Designing a minibinder for a Chryseobacterium Ig-like protein

The target is a bacterial Ig-like domain-containing protein from the Chryseobacterium group, and the sequence shown may be just one domain of it.

Target sequence: MRSLLLLLLTISYGCNKKLNPTNPSVNKYTMNENVLNRSEKTEVVLKISPKIFNYSDSKKEGTYKLINNTENQILYSSDFIIEKFNDEKWLKQALDPKLVFGEINYSLEKKTSKSYPLFLITFMKNKQLEKGLYRIGKKVWISENPKDVRYVYDEFLIE

The site is a set of strands and nearby loops with a mix of aromatic, aliphatic and charged side chains. The binder is a helical protein of 65 residues.

Starting binder sequence: MEDKKKEIEELIQELEELAQSNNLFSDDALDMIMELVSGFKDDPDEQIDLLRRFIRFFRRKKEEQ

Computed backbone of the complex, before any changes:
């Protein structure tokens, strides 16, 4: 168990270099129905609820759901990313520095999903979030191919 | 101090019972919550407040089932 986690951390150091896009022939084509179906079956999806938080709500308590539509187990930590859309860019928002996220200790089996609470105000360094467009992000690893690292996001609005 | 430690322990037990009865969240969601709460260990009043907020949240979600 501990050896697997060390291997994943070591591989993570190498994963940020470059994409290895060996599938350009996919441009060849032409099976629209198969492509749509395959896209759903190969995706890791993050969904937040609600999609709209009232600005005046002092607590902004919600949930997020991580959906593993792949054929592989995925791995992740309790960590997450909050970004605000500003001036055509996604800007990372600081989390509360008291939060300590452990190592990669969570897994999600193929073709399953898990849901977790999300307390936006509690988790942020700034306890008042401005109105605007945001997204929550999650980094996940494919267990059998740790170089296959994915960042998945879902957008939400504070208004 | 000892009174707050006892209250924290009672709130954790209540949260565990609510998490066991709630089908909306994953079986490891409690582990994630406890990881978060441990980060506030130097402020027992904040821990108590946070635990009470999680308990209220789980109750609300159970009622929505």
């Amino acid at each position: 168990m501990r050896s697997l986690l060390l291997l994943l951390l070591t591989i993570s150091y190498g994963c940020n270099k470059k994409l290895n896009p060996t599938n350009p022939s996919v441009n060849k084509y032409t099976m629209n129905e198969n492509v749509l179906n395959r896209s759903e079956k190969t995706e890791v999806v993050l969904k937040i609820s609600p999609k709209i938080f009232n600005y005046s709500d002092s607590k902004k308590e919600g949930t997020y759901k991580l959906i593993n539509n792949t054929e592989n187990q995925i791995l992740y930590s309790s960590d997450f990313i909050i970004e605000k859309f500003n001036d055509e860019k996604w800007l990372k928002q600081a989390l509360d520095p008291k939060l300590v996220f452990g190592e990669i200790n969570y897994s999600l089996e193929k073709k399953t999903s898990k849901s977790y609470p999300l307390f936006l105000i509690t988790f942020m360094k700034n306890k008042q979030l401005e109105k605007g467009l945001y997204r929550i992000g999650k980094k996940v690893w494919i267990s059998e191919n740790p170089k296959d690292v994915r960042y998945v996001y879902d957008e939400f609005l504070i208004e | 101090m000892e009174d707050k430690k006892k209250e924290i322990e009672e709130l954790i037990q209540e949260l565990e019972e609510l998490a066991q009865s709630n089908n909306l969240f994953s079986d490891d969601a409690l582990d994630m919550i406890m990881e978060l709460v441990s980060g506030f260990k130097d402020d027992p009043d904040e821990q108590i407040d946070l635990l009470r907020r999680f308990i209220r949240f789980f109750r609300r979600k159970k009622e929505e089932q």

All structures and binding effects here are computed rather than measured, so they may be mistaken. Each mutant is made from the working design, the best so far, and compared with it. Mutations are always in the binder.

Q: Binder loop residue F40 rests against the target's K98 and L99. Were the binder to carry F40D, how would it fare?

A: Likely worse than the working design, which stays as it is. The aspartate forms a salt bridge with K98 but leaves L99. An exposed charge pair probably cannot repay the nonpolar contact that the ring supplies.

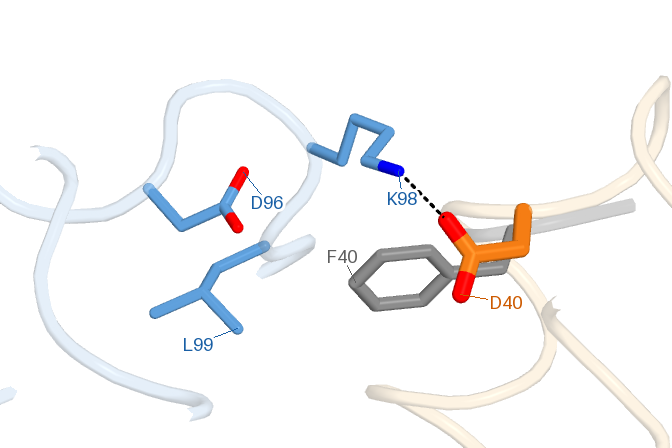
F40D beside target D96, K98 and L99, with the old side chain gray, the new one orange and target residues blue. Each close-up shows one of several predicted models, with close polar atoms joined by dashes; the text goes by what most predictions agree on, which may be fewer bonds.

Q: A29, in the binder's second helix, touches target Y116. Would the binder bind better or worse after A29W?

A: Neither; it is predicted to be similar, and alanine stays. The tryptophan only grazes target Y116 and P117, so its extra surface seems to go largely unused.

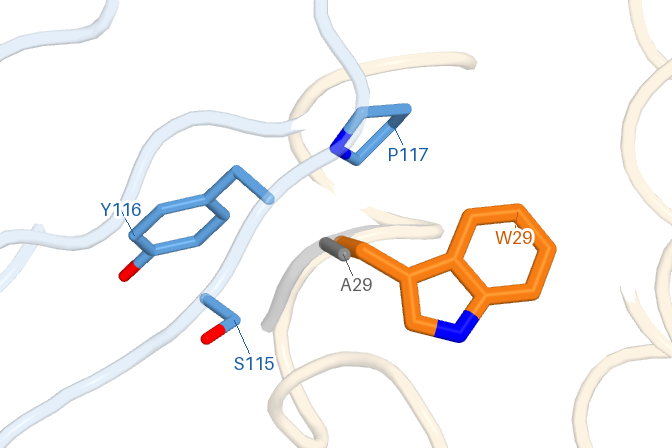
A29W with target S115, Y116 and P117.

Q: F57, in the third helix, lies across target E61, G62, T63, P117 and F119. Is the F57N mutant a stronger binder?

A: No, it is predicted to be far weaker. Asparagine just brushes E61, G62 and F119 and loses T63 and P117. A small polar group apparently cannot cover this patch as a broad ring does.

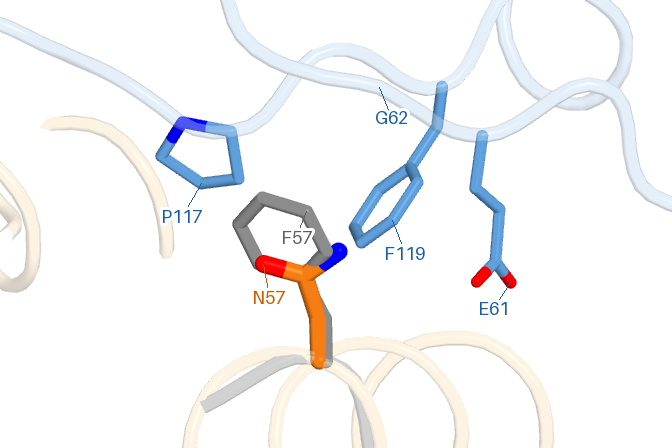
F57N with target E61, G62, P117 and F119.

Q: R53, also in the third helix, leans on target F119 and hydrogen-bonds to T122. Does binding rise after R53Q?

A: Yes, predicted binding rises, and this mutant becomes the working design. Glutamine keeps the bond to T122 and adds one to target E61, while binder I33 gains contact with F119. A shorter, neutral amide that can both donate and accept hydrogen bonds may fit better between these polar groups.

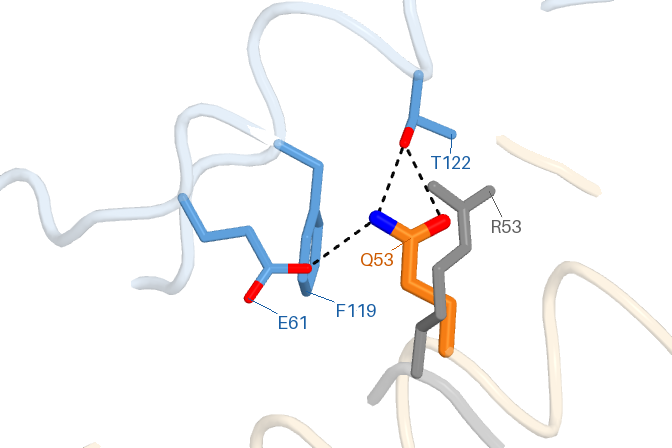
R53Q with target E61, F119 and T122.

Q: M32, in the second helix, nestles among target Y76, S78, Y106 and Y116. Does the M32D mutant lose affinity?

A: Yes, the predicted loss is large. The binder cannot be placed reliably on the target, so there are no new contacts to read. Burying a charge in this tyrosine-lined pocket would probably be costly.

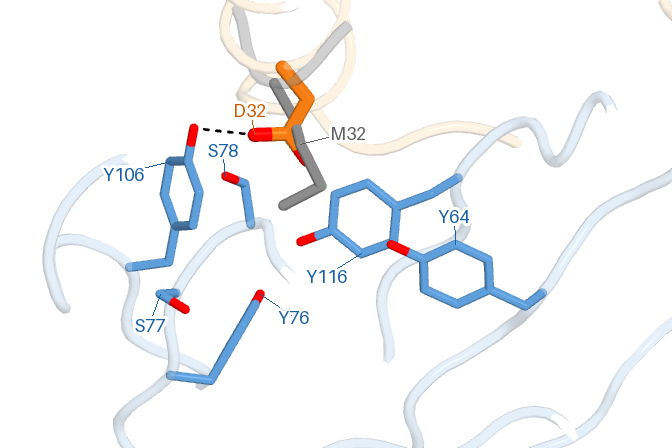
M32D with target Y64, Y76, S77, S78, Y106 and Y116.

Q: In the working design, F57 contacts target E61, P117 and F119. True or false: the F57D mutant binds less tightly.

A: True, it is predicted to bind far less tightly. The aspartate loses the ring's contacts and puts a negative charge near E61, whose bond to binder Q53 disappears. Repulsion may contribute, but neutral asparagine also does badly, so losing the ring is the likelier main cause.

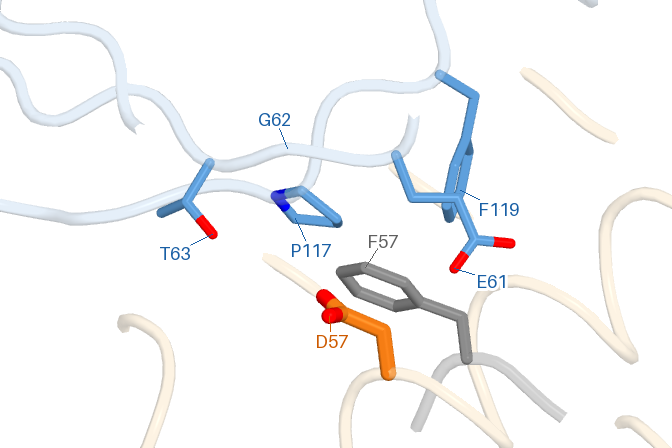
F57D with target E61, G62, T63, P117 and F119.

Q: Loop residue S26 touches target K114 and hydrogen-bonds to the backbone of S115. How would a binder carrying S26W fare?

A: Likely worse. Tryptophan gives up those bonds and settles on target T63, S115, Y116 and P117, while binder F25 loses its hold on T63, Y116 and P117. The new ring seems to displace its neighbor instead of adding to the interface.

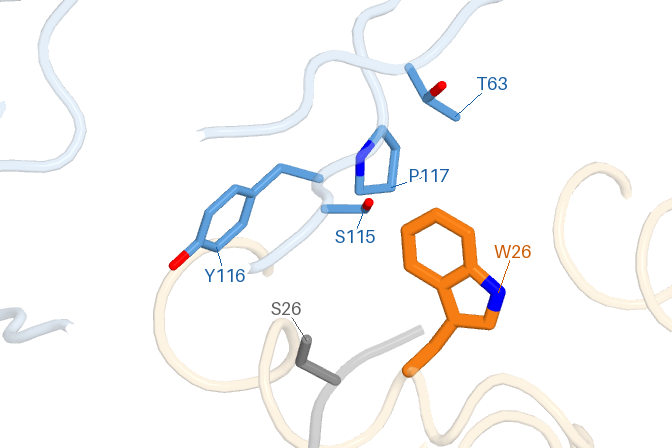
S26W with target T63, S115, Y116 and P117.

Q: F25, in the same loop, covers target T63, S115, Y116 and P117. Would binding be better or worse after F25D?

A: Much worse, by prediction. Aspartate makes no lasting contact, binder S26 loses its backbone pairing with target S115, and binder D28 loses target Y116. The ring probably anchors this whole loop.

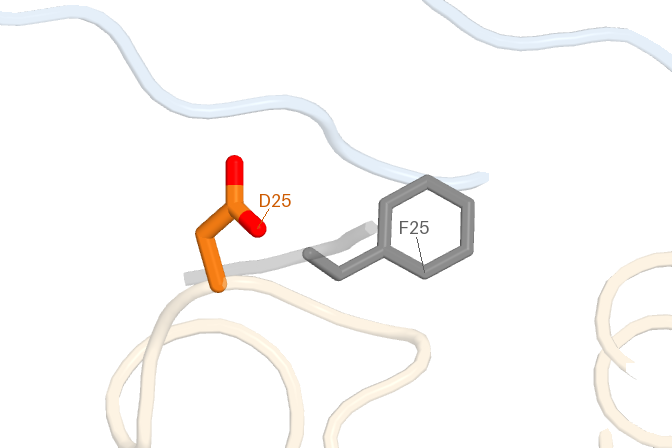
F25D, with no target residue close enough to be drawn.

Q: R60, in the third helix, forms a salt bridge with target E61. Is the R60Q mutant a stronger binder?

A: No, it is expected to be about equivalent, and arginine stays. Glutamine has no stable partner on the target, which suggests the bridge is worth little, as is common for pairs exposed to water.

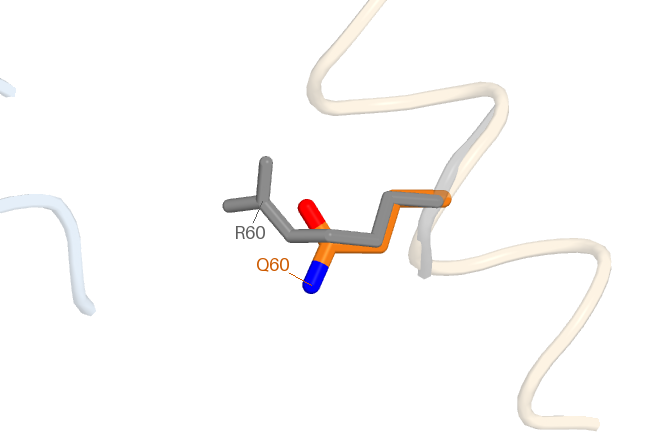
R60Q, with no target residue close enough to be drawn.

Q: M32 sits against target Y76, S78, Y106 and Y116. Does binding rise after M32A?

A: No, predicted binding falls. Alanine still touches Y106 and Y116, and its backbone hydrogen-bonds to Y106, but it cannot reach Y76 or S78. Underfilling the pocket appears harmful, though less so than putting a charge in it.

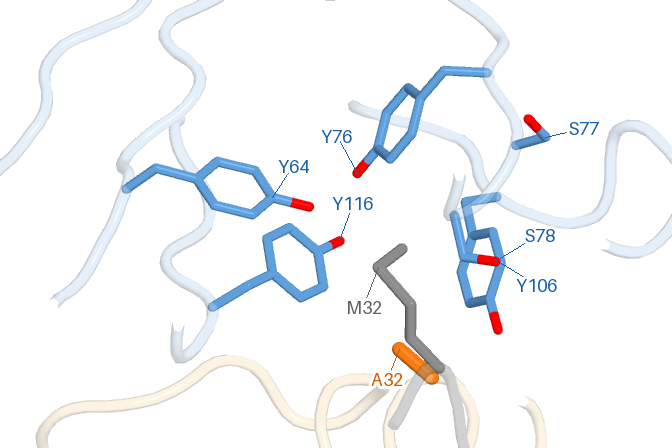
M32A with target Y64, Y76, S77, S78, Y106 and Y116.

Q: I33, in the second helix, meets target P117 and F119. Does the I33W mutant lose affinity?

A: Yes, affinity is predicted to drop. Tryptophan meets the same residues, and elsewhere binder F40 and L50 gain target F123 while binder F58 loses P117. These contacts do not clearly explain the drop, though crowding is possible.

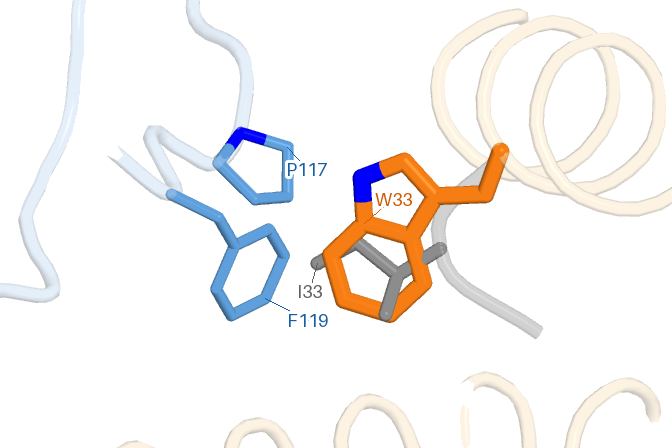
I33W with target P117 and F119.

Q: F54, in the third helix, rests on target F119. True or false: the F54Y mutant binds less tightly.

A: False; it is predicted to bind more tightly and becomes the working design, carrying R53Q with it. Tyrosine contacts both P117 and F119, which binder I33 now leaves. Binder G39 gains a backbone hydrogen bond with target V100, F40 reaches target F123, and L50 reaches F119. The hydroxyl shows no hydrogen bond of its own to the target, so the gain may come from a better-seated interface overall.

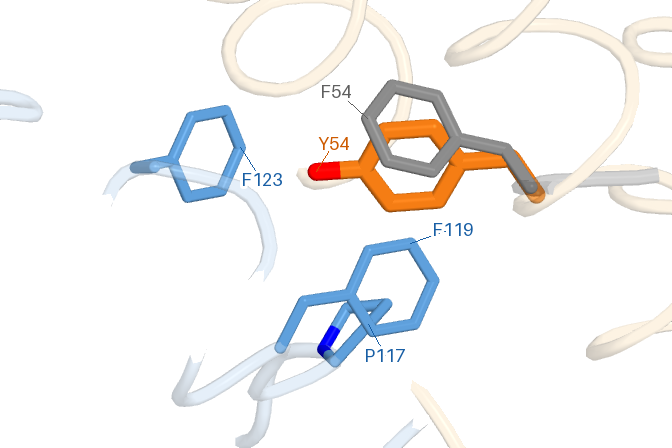
F54Y with target P117, F119 and F123.

Q: D31, in the second helix, hydrogen-bonds through its backbone to target Y106. Were the binder to carry D31N, how would it fare?

A: Likely on par, so aspartate stays. Asparagine only skims Y106, and binder D28 loses its hydrogen bond to target Y116. Neither that bond nor the charge at position 31 seems essential.

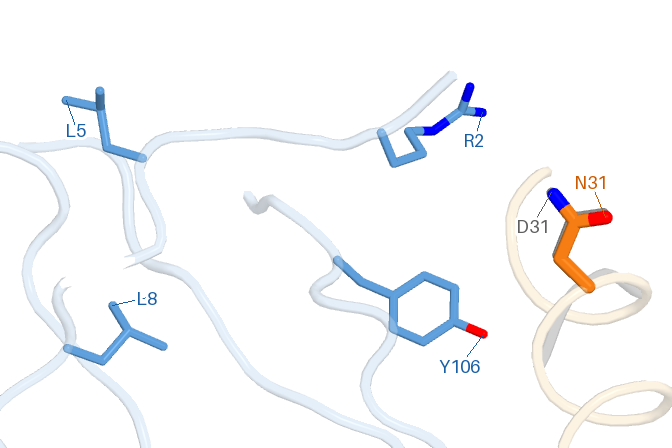
D31N with target R2, L5, L8 and Y106.

Q: Loop residue D43 forms a salt bridge with target K98. Would the binder bind better or worse after D43L?

A: Far worse, according to the prediction. Leucine finds no lasting partner, and the distant binder residues S26 and D28 lose hydrogen bonds to target S115 and Y116. The missing bridge may matter, but aspartate could also be shaping its own loop, and this mutant cannot separate the two roles.

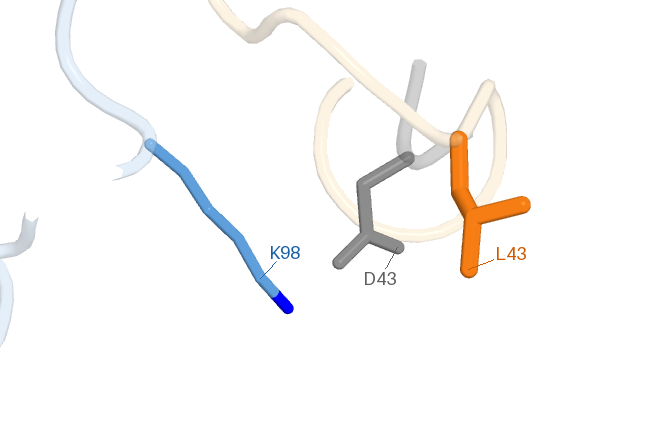
D43L with target K98.

Q: S26 touches target K114 and pairs backbone to backbone with S115. Is the S26D mutant a stronger binder?

A: No, it is modelled as equivalent, and serine stays. Aspartate gains a salt bridge with K114, but the backbone pairing goes and binder D28 loses contact with target Y116. Gains and losses may cancel. Unlike tryptophan, this small residue leaves F25 in place.

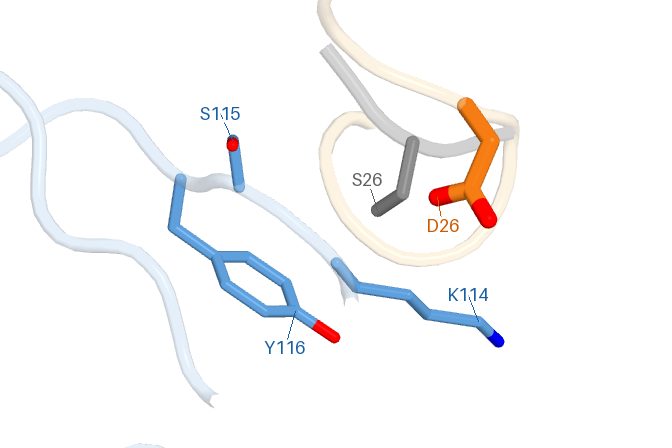
S26D with target K114, S115 and Y116.

Q: F40 now lies against target D96, K98, L99 and F123. Does binding rise after F40Y?

A: No, predicted binding stays flat, and phenylalanine is kept. Tyrosine holds the same contacts and adds a hydrogen bond to D96, which may merely replace bonds to water. Taken with F40D, this suggests that the ring is what counts.

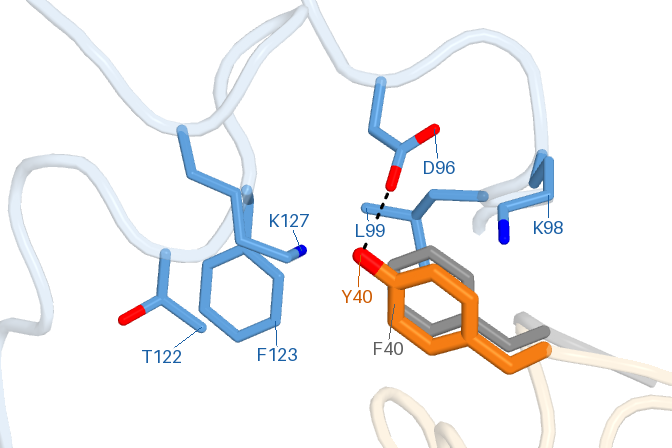
F40Y with target D96, K98, L99, T122, F123 and K127.

Q: E63, near the end of the binder's third helix, has no regular contact with the target. Does the E63A mutant lose affinity?

A: No, predicted affinity is preserved, and the working design is unchanged. Alanine makes no lasting contact either, as expected for a position outside the interface.

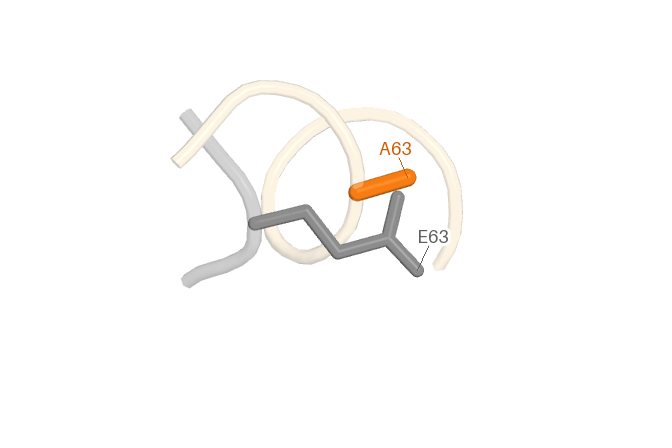
E63A, with no target residue close enough to be drawn.

Q: F25 still covers target T63, S115, Y116 and P117. True or false: the F25L mutant binds less tightly.

A: True, it is predicted to bind less tightly. Leucine fails to hold the patch, and binder S26 loses target K114 and S115. The penalty is milder than with aspartate, but being nonpolar seems insufficient: the site probably needs the reach and flat face of a ring.

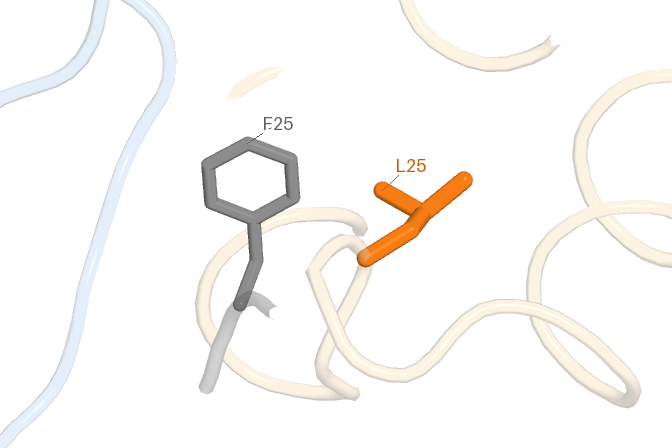
F25L, with no target residue close enough to be drawn.

The best design overall carries R53Q and F54Y. It is predicted to bind far better than the starting binder, and its interface is modelled with confidence.

Final binder sequence: MEDKKKEIEELIQELEELAQSNNLFSDDALDMIMELVSGFKDDPDEQIDLLRQYIRFFRRKKEEQ

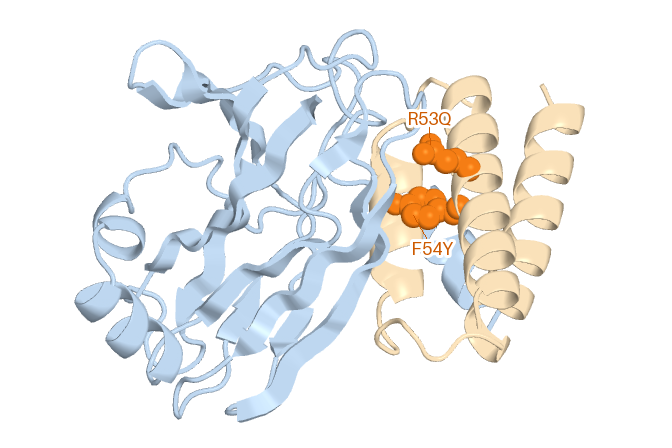
The final complex, with the target pale blue, the binder pale orange and the side chains that differ from the start as orange spheres.

The predictions favor a binder that covers this target's nonpolar patches with well-fitted side chains. That means phenylalanine at binder position 25 against target Y116 and P117, and at 57 against P117 and F119. Position 32 calls for a long nonpolar residue such as methionine among the target's tyrosines. Position 40 takes phenylalanine or tyrosine against target L99 and F123, and tyrosine is preferred at 54.

Among polar residues, the predictions favor glutamine at 53, bonded to target E61 and T122, aspartate at 43 beside target K98, and a small residue at 26. Positions 29, 31, 60 and 63 tolerate the changes tried. The moves to avoid are putting aspartate at 25, 32, 40 or 57, shrinking the anchors at 25, 32 or 57, replacing D43 with leucine, and placing tryptophan at 26 or 33. An added salt bridge or hydrogen bond does not by itself promise better predicted binding.